# Mutational analysis of a minibinder against a Clostridium gasigenes restriction endonuclease

The target was a restriction endonuclease from Clostridium gasigenes.

Target sequence: MSGYEFEDFISKLFKKMGYSTSVTKRSGDQGIDVIVEKGDSKIGVQAKCYSGSVGNKAIQETVAGLRFYNCNKGLVVTNNYFTKSAVELAQINDIVLWDRTMLKQKINELF

Starting binder sequence: MSEEEREKEEFEDLYLELAMYLLTGKYEETRQLKRDEAELRRIKRQIKATDDPERKAELYRRGKKVIRKLLKMVQ

In silico complex, binder last:
């Protein structure tokens, strides 16, 4: 599955959970792929479809993108796993992480 | 790892893949697709309705077979 197909999947998953969604331009330089909104929440989502673990760079990109898009929450989603250092960096920066285990759980609950 | 745990993990991996294709929506809605989706829904209800690990393992195996048929139609 391509990165664009994964972004589309994440967008549609959030729509099914009741969020309004918009896909950002695919320039990649602002660190947020999908913006999802529900109530007072505006979440900047970075979607990473990697064959390997997701590291600190994704977290750093997401933090920067939240300011650019004026999001009040950040989320990084992957169909894989995060490195230990990425988990630690996300915790410090209040970025929520969905690894493959969490993604499978969300799918099972929703469908 | 128990047999049920192994079967569940494999089912969930395939189900995640299936959900990605079903939500991205570039396939034809055939009668066969609808029948297999209904069968998968029935299997999921039966899994929720039992606490028997051997029964669950069998249901996960049946579910995997249905998911593979669905994947051939939507990939």
């Amino acid at each position: 599955m391509s990165g664009y197909e994964f972004e589309d999947f994440i967008s549609k998953l959030f729509k099914k959970m009741g969020y309004s969604t918009s896909v950002t331009k695919r320039s990649g330089d602002q660190g947020i792929d999908v913006i999802v909104e529900k109530g007072d929440s505006k979440i900047g989502v970075q979607a990473k479809c990697y064959s390997g673990s997701v590291g600190n760079k994704a977290i750093q990109e997401t933090v920067a993108g939240l300011r650019f898009y004026n999001c009040n929450k950040g989320l990084v989603v992957t169909n894989n796993y995060f490195t230990k250092s990425a988990v630690e960096l996300a915790q410090i920066n209040d970025i929520v992480l969905w690894d493959r285990t969490m993604l499978k759980q969300k799918i099972n609950e929703l469908f | 790892m128990s047999e049920e745990e192994r079967e569940k993990e494999e089912f969930e991996d395939l189900y995640l893949e299936l959900a990605m294709y079903l939500l991205t929506g570039k396939y034809e809605e055939t009668r066969q697709l609808k029948r297999d989706e209904a069968e998968l829904r029935r299997i999921k209800r039966q899994i929720k309705a039992t606490d028997d690990p051997e029964r669950k393992a069998e249901l996960y195996r049946r579910g995997k077979k249905v998911i593979r048929k669905l994947l051939k139609m939507v990939q």

All structures were computer models, and all effects on binding were predictions drawn from those models rather than measurements.

## The binding face of helix 1

The first variant, M20F, was predicted to destabilize the complex. In the starting binder, Met20 on helix 1 rested against target Met1 and Phe9, whereas the variant could not be placed reliably on the target. Phenylalanine is hydrophobic like methionine, but its rigid ring may have been harder to accommodate in this background. The starting design remained the parent sequence, the one on which further mutations were made.

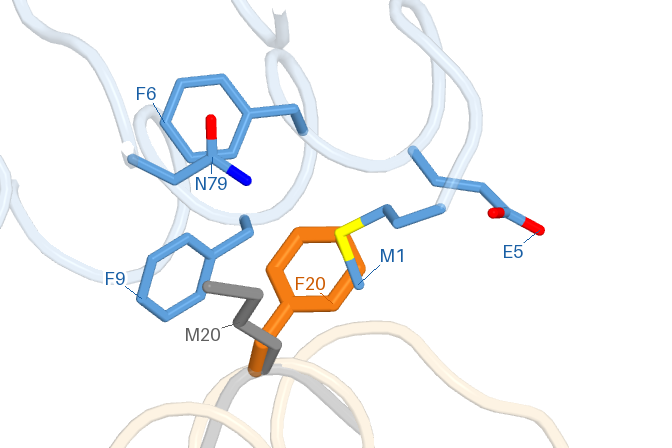
M20F laid onto the earlier design's pose, with the old side chain in gray, the new one in orange, and target residues including Met1, Glu5 and Phe9 in blue. In every panel, a dashed line is a polar contact in that particular model; the text follows the consensus of the predictions, so the two can differ.

E12K/M20I/K44Y was expected to reduce affinity greatly and was discarded. In the parent sequence, Glu12 lay against target Lys104, and Lys44 on helix 2 donated a hydrogen bond to the backbone of target Phe111. No dependable binding mode emerged for the variant. A positive charge beside target Lys104, a branched side chain at position 20 and the loss of the lysine amine were all plausible liabilities, but their effects could not be separated.

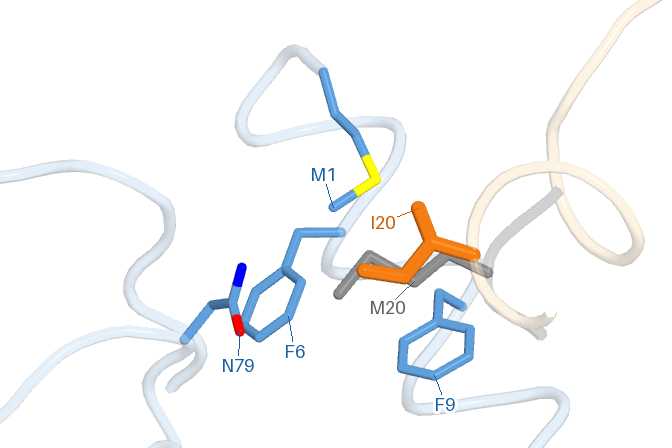
M20I with target Met1, Phe6, Phe9 and Asn79.

A large destabilization was predicted for A19Q/M20Q/T24D, which was also set aside. Binder Ala19 had contacted target Ile107 and Phe111, while Met20 and Thr24 both met target Phe9. The variant's position on the target was uncertain. Together, the mutations presented two amides and a carboxylate to a largely nonpolar surface, which probably could not repay the cost of stripping water from them.

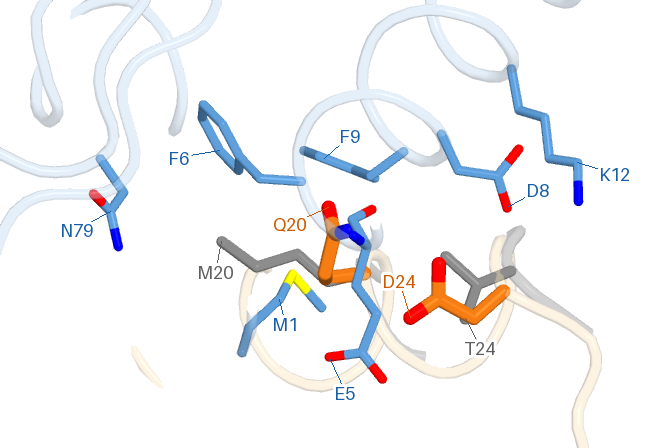
M20Q and T24D superimposed on the earlier design's pose, near target Met1, Asp8, Phe9 and Lys12.

The variant D13E/L16V/A19M was expected to lower affinity sharply, leaving the parent sequence unchanged. Binder Asp13 had formed salt bridges with target Arg100 and Lys104, and binder Leu16 had sat among target Phe9, Arg100, Leu103 and Lys104. The new contacts could not be assigned with confidence. Shortening residue 16 while enlarging residue 19 may have spoiled the fit between the surfaces, and the longer acid at position 13 may have shifted the salt bridges.

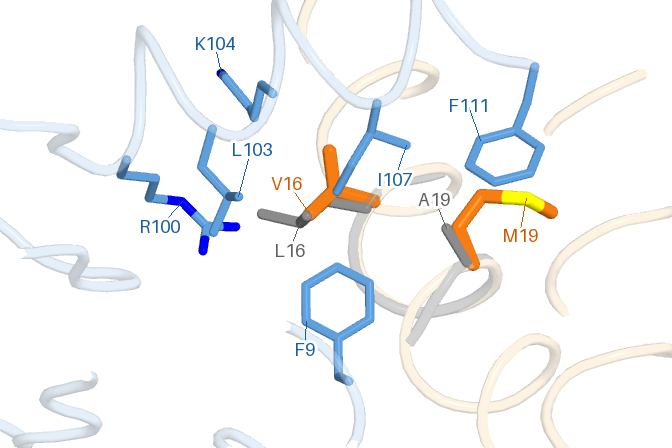
L16V and A19M with target Phe9, Arg100, Leu103, Lys104, Ile107 and Phe111.

E9K/E12P/D13I was predicted to destabilize the complex severely and was not retained. It removed three acidic binder residues near target Lys104: Glu9, which only grazed it, Glu12, which lay against it, and Asp13, which paired with both it and target Arg100. Modelling yielded no well-defined complex. Lost charge complementarity was a likely cause, although proline, which lacks a backbone amide hydrogen, could also have disturbed helix 1.

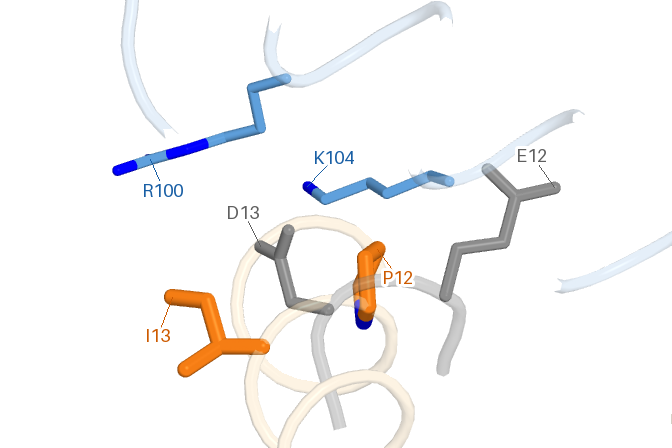
D13I and E12P opposite target Arg100 and Lys104.

## Position 44 on helix 2 and positions 12 and 20 on helix 1

K44R was expected to enhance affinity and was incorporated into the parent sequence. Binder Lys44 had hydrogen-bonded to the backbone of target Phe111, and Arg44 reached the backbone of target Asn108 as well. The broad guanidinium group offers several hydrogen-bond donors, which may have helped it span these residues. Elsewhere, binder Glu9 gained a salt bridge with target Lys104, and binder Tyr15 lost contact with target Phe111.

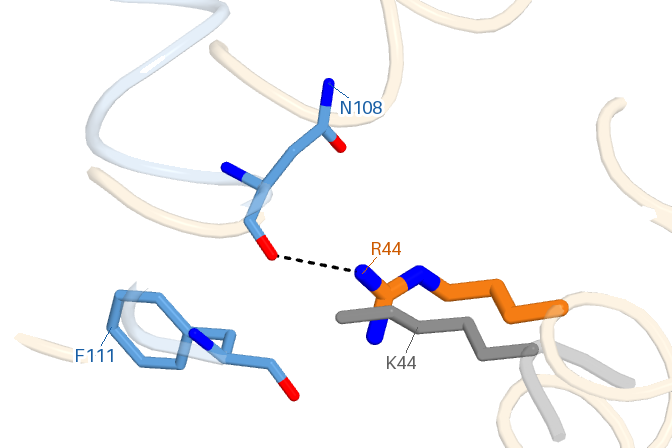
K44R with target Asn108 and Phe111.

In the Arg44 background, M20F was predicted to destabilize the complex strongly, so methionine was kept. The packing of binder Met20 against target Met1 and Phe9 again gave way to a model with no reliable placement. The change on helix 2 had apparently done nothing to help the interface accept the ring.

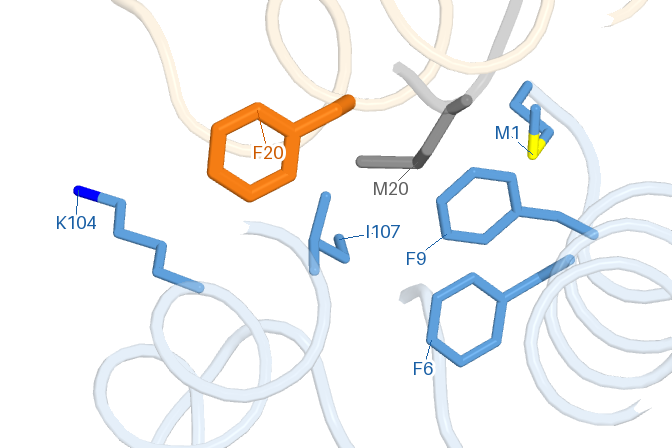
M20F with target residues including Met1, Phe6 and Phe9.

E12N left the expected affinity essentially unchanged and was not carried forward. Binder Glu12 had rested on target Lys104, whereas Asn12 only brushed target Lys104 and Asn108. Binder Tyr15 picked up a contact with target Asn108. This suggested that neither a negative charge nor close packing was essential at position 12, perhaps because other binder acids lay near the same lysine.

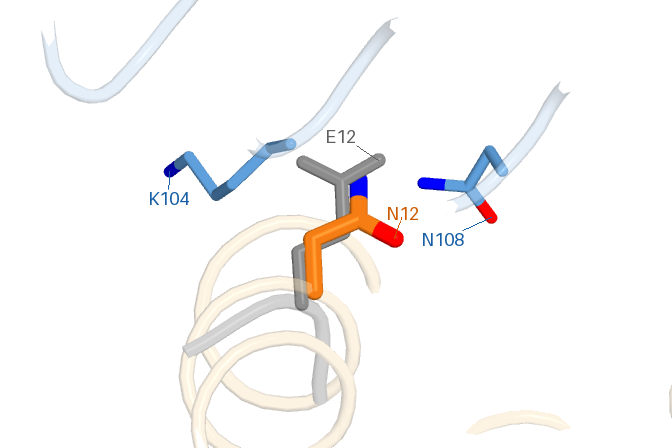
E12N beside target Lys104 and Asn108.

## The middle of helix 1

Y15L was predicted to stabilize the complex substantially, and it joined K44R in the parent sequence. Binder Leu15 contacted target Ile107, just as Tyr15 had. The differences from the previous parent lay elsewhere: binder Leu16 gained packing against target Phe9, and binder Leu23 against target Lys12. Replacing the bulky phenol with a smaller aliphatic group may have let the helix settle more closely while still covering target Ile107.

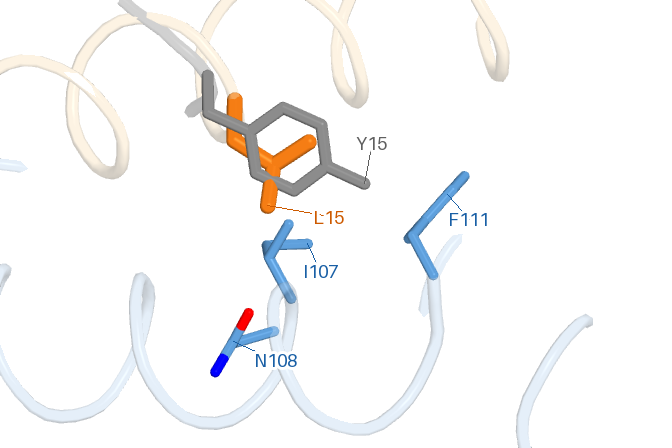
Y15L with target Ile107, Asn108 and Phe111.

At the neighbouring position, L16M was expected to reduce affinity and was rejected. Binder Leu16 had touched target Phe9, Arg100, Leu103, Lys104 and Ile107, and Met16 kept all of these except Phe9. Binder Ala19 also lost target Ile107, although binder Leu15 gained target Asn108. Leucine's branched tip appeared better suited than a linear chain to bridging Phe9 and the target helix bearing Leu103.

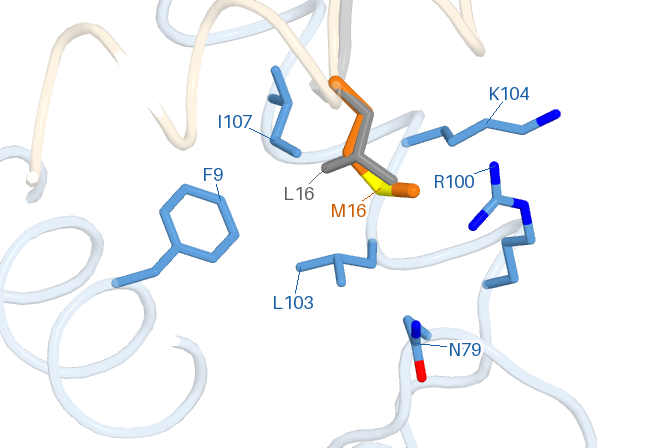
L16M among target residues including Phe9, Arg100, Leu103, Lys104 and Ile107.

With Leu15 and Arg44 in place, M20F was predicted to have little effect on the stability of the complex, and the parent sequence stayed as it was. Binder Met20 had contacted target Met1, Phe6 and Phe9, and the ring exchanged Phe6 for Glu5. Contacts also appeared between binder Leu15 and target Asn108, and between binder Leu22 and target Phe111. Only Y15L distinguished this background from the previous test of M20F, so it may have reseated the helix in a way that made room for phenylalanine.

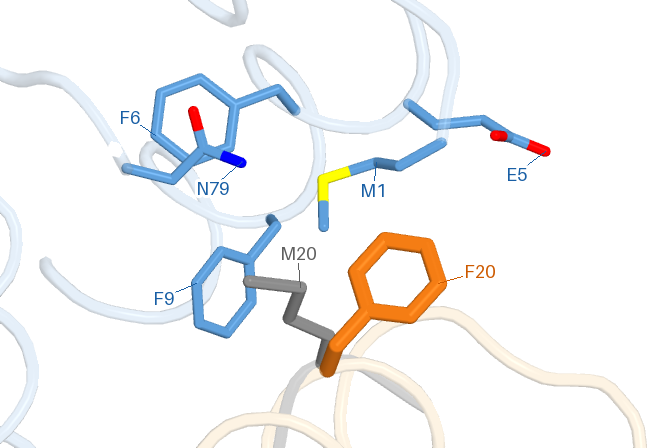
M20F with target Met1, Glu5, Phe6, Phe9 and Asn79.

## Sites across both binding helices

M20F/Y21H/R44K was expected to enhance affinity and became the parent sequence, with Leu15 retained. Binder Phe20 again met target Met1, Glu5 and Phe9, and neither Tyr21 nor His21 made a persistent contact with the target. Binder Lys44 did what Arg44 had done in the preceding parent, hydrogen-bonding to target Asn108 and the backbones of Asn108 and Phe111 while resting against Phe111. Binder Leu15, Ala19 and Leu22 gained contacts with target Asn108, Phe9 and Phe111, respectively. Since M20F alone had been neutral, the gain presumably involved one or both of the other mutations, but the contacts did not reveal how.

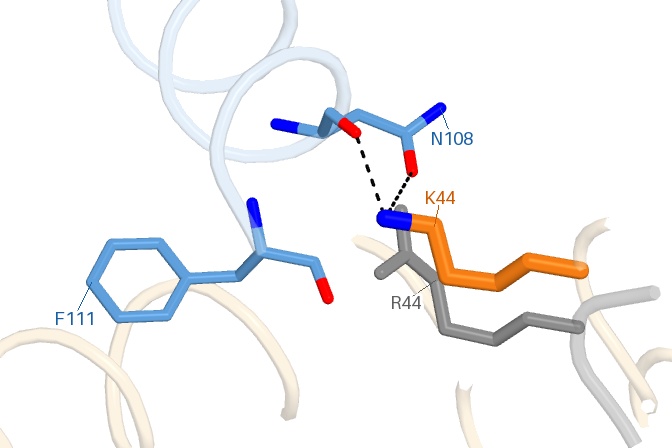
R44K beside target Asn108 and Phe111.

For L15D/F20W/T24S, the prediction was a marked destabilization, and the variant was dropped. Binder Leu15 had packed against target Ile107 and Asn108, which Asp15 scarcely reached. Binder Trp20 added target Phe6 to the contacts of Phe20, while Ser24 gave up threonine's packing on target Asp8 and Phe9 and merely skimmed target Lys12. Binder Ala19 lost target Phe9, and binder Lys44 lost its hydrogen bonds to target Asn108. A carboxylate near nonpolar Ile107 and a missing methyl group at position 24 were plausible costs, though crowding by tryptophan could not be excluded.

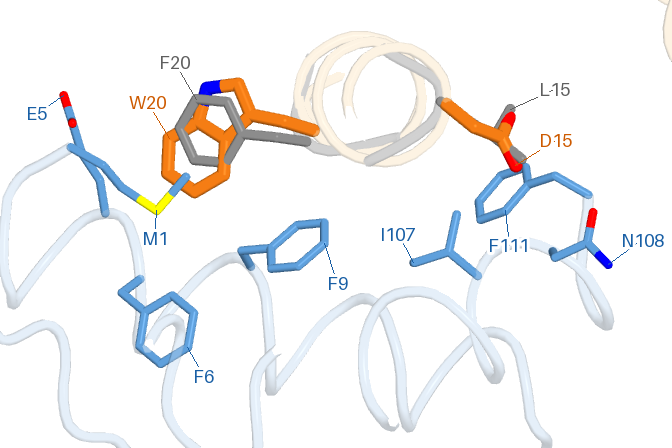
F20W and L15D with target residues including Met1, Phe6, Phe9, Ile107 and Asn108.

The single mutation L15A was expected to reduce affinity greatly, so leucine was retained. Binder Leu15 had covered target Ile107 and Asn108, and with alanine no convincing bound arrangement was found. A methyl group was probably too short to fill this space. Taken with Y15L, the result pointed to a preference for a hydrophobic side chain of intermediate size.

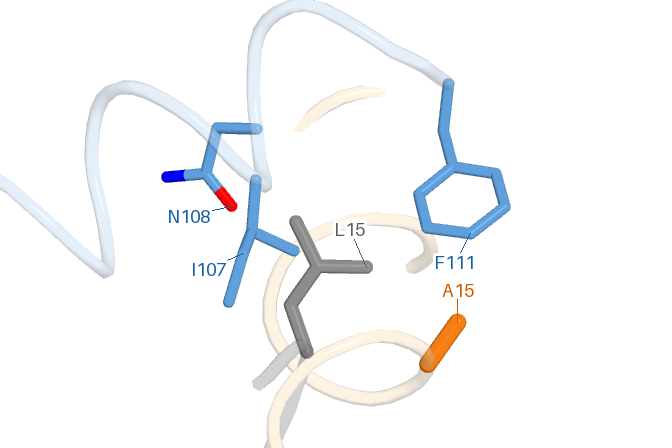
L15A opposite target Ile107, Asn108 and Phe111.

L16M/T24I/K44I was predicted to destabilize the complex considerably and was not adopted. Binder Met16 again lacked leucine's contact with target Phe9, although it reached target Arg100. Binder Ile24 preserved the packing on target Asp8 and Phe9, while Ile44 still touched target Phe111 but could not make lysine's hydrogen bonds. Target Phe111 gained a contact with binder Leu15 and lost one with Leu23, and target Ile107 lost binder Ala19. L16M had been unfavorable alone in an earlier parent, and the missing hydrogen bonds may have compounded that cost.

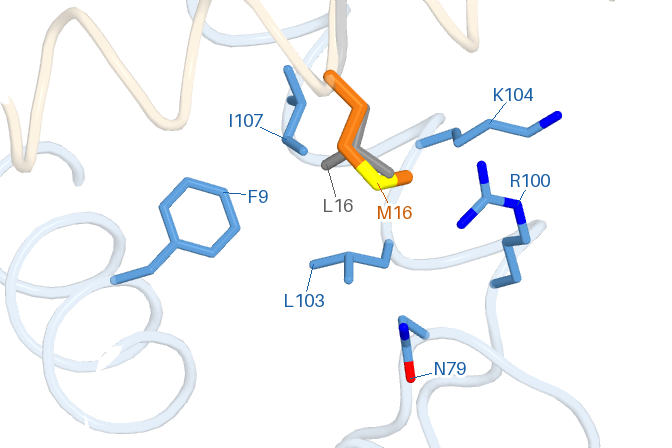
L16M with target Phe9, Asn79, Arg100, Leu103, Lys104 and Ile107.

A steep reduction in affinity was expected for E12K/L15I/L16F, which did not replace the parent sequence. Binder residue 12 shifted from target Lys104 to Asn108, and binder Ile15 kept target Asn108 but lost Ile107. Binder Phe16 touched the same target residues as Leu16, yet binder Asp13 lost its salt bridge to target Arg100, and binder Ala19 parted from target Phe9 and Ile107. The larger ring may have propped the helix away from the surface, although the altered branching at position 15 and the charge reversal at position 12 could also have contributed.

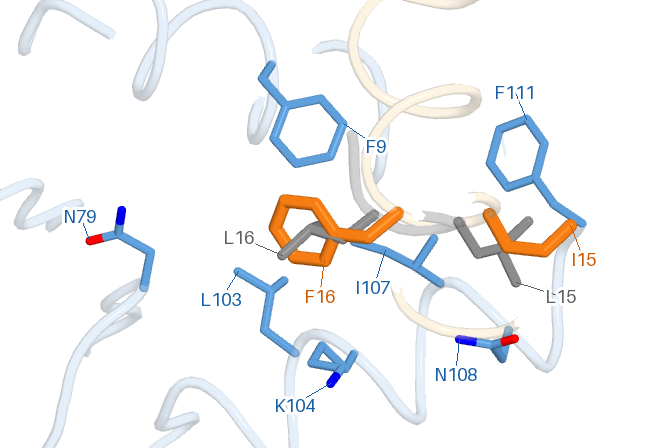
L16F and L15I with target residues including Phe9, Leu103, Lys104, Ile107 and Asn108.

## The interface as a whole

The best design overall carried Y15L/M20F/Y21H, with position 44 returned to its original lysine. It was predicted to form a much more stable complex than the starting binder, and its interface was modelled with confidence.

Final binder sequence: MSEEEREKEEFEDLLLELAFHLLTGKYEETRQLKRDEAELRRIKRQIKATDDPERKAELYRRGKKVIRKLLKMVQ

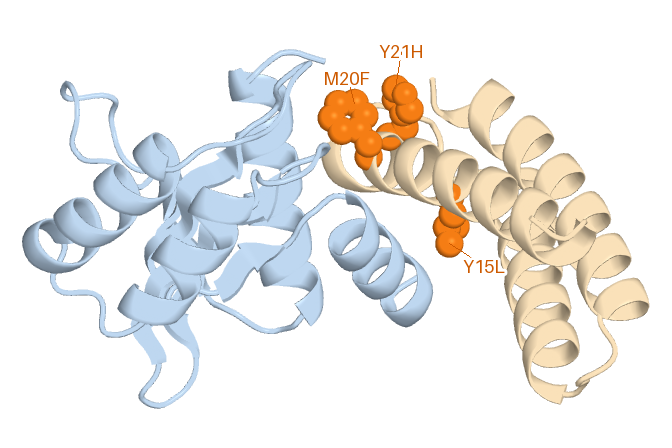
The whole final complex, with the target in pale blue, the binder in pale orange, and side chains that differ from the start as orange spheres.

The predictions favored a closely fitted hydrophobic helix face over target Phe9, Leu103, Ile107 and Phe111. The clearest preferences were for leucine at binder position 15, where tyrosine and alanine were both far poorer, and at position 16, where it surpassed methionine. Binder Ala19, Leu22, Leu23 and Thr24 completed this face, although none was tested individually. Position 20 suited a nonpolar side chain against target Met1 and Phe9, with phenylalanine tolerated only once Leu15 was present.

Around this core, the favored designs kept binder Asp13 opposite target Arg100 and Lys104. They also kept a long hydrogen-bond donor, lysine or arginine, at position 44 to reach target Asn108 and Phe111. Binder position 12 accepted a neutral amide. The predictions disfavored combinations that put polar or charged groups on the hydrophobic face, resized positions 16 and 19, placed lysine or proline in the acidic stretch facing target Lys104, or removed the basic side chain at position 44.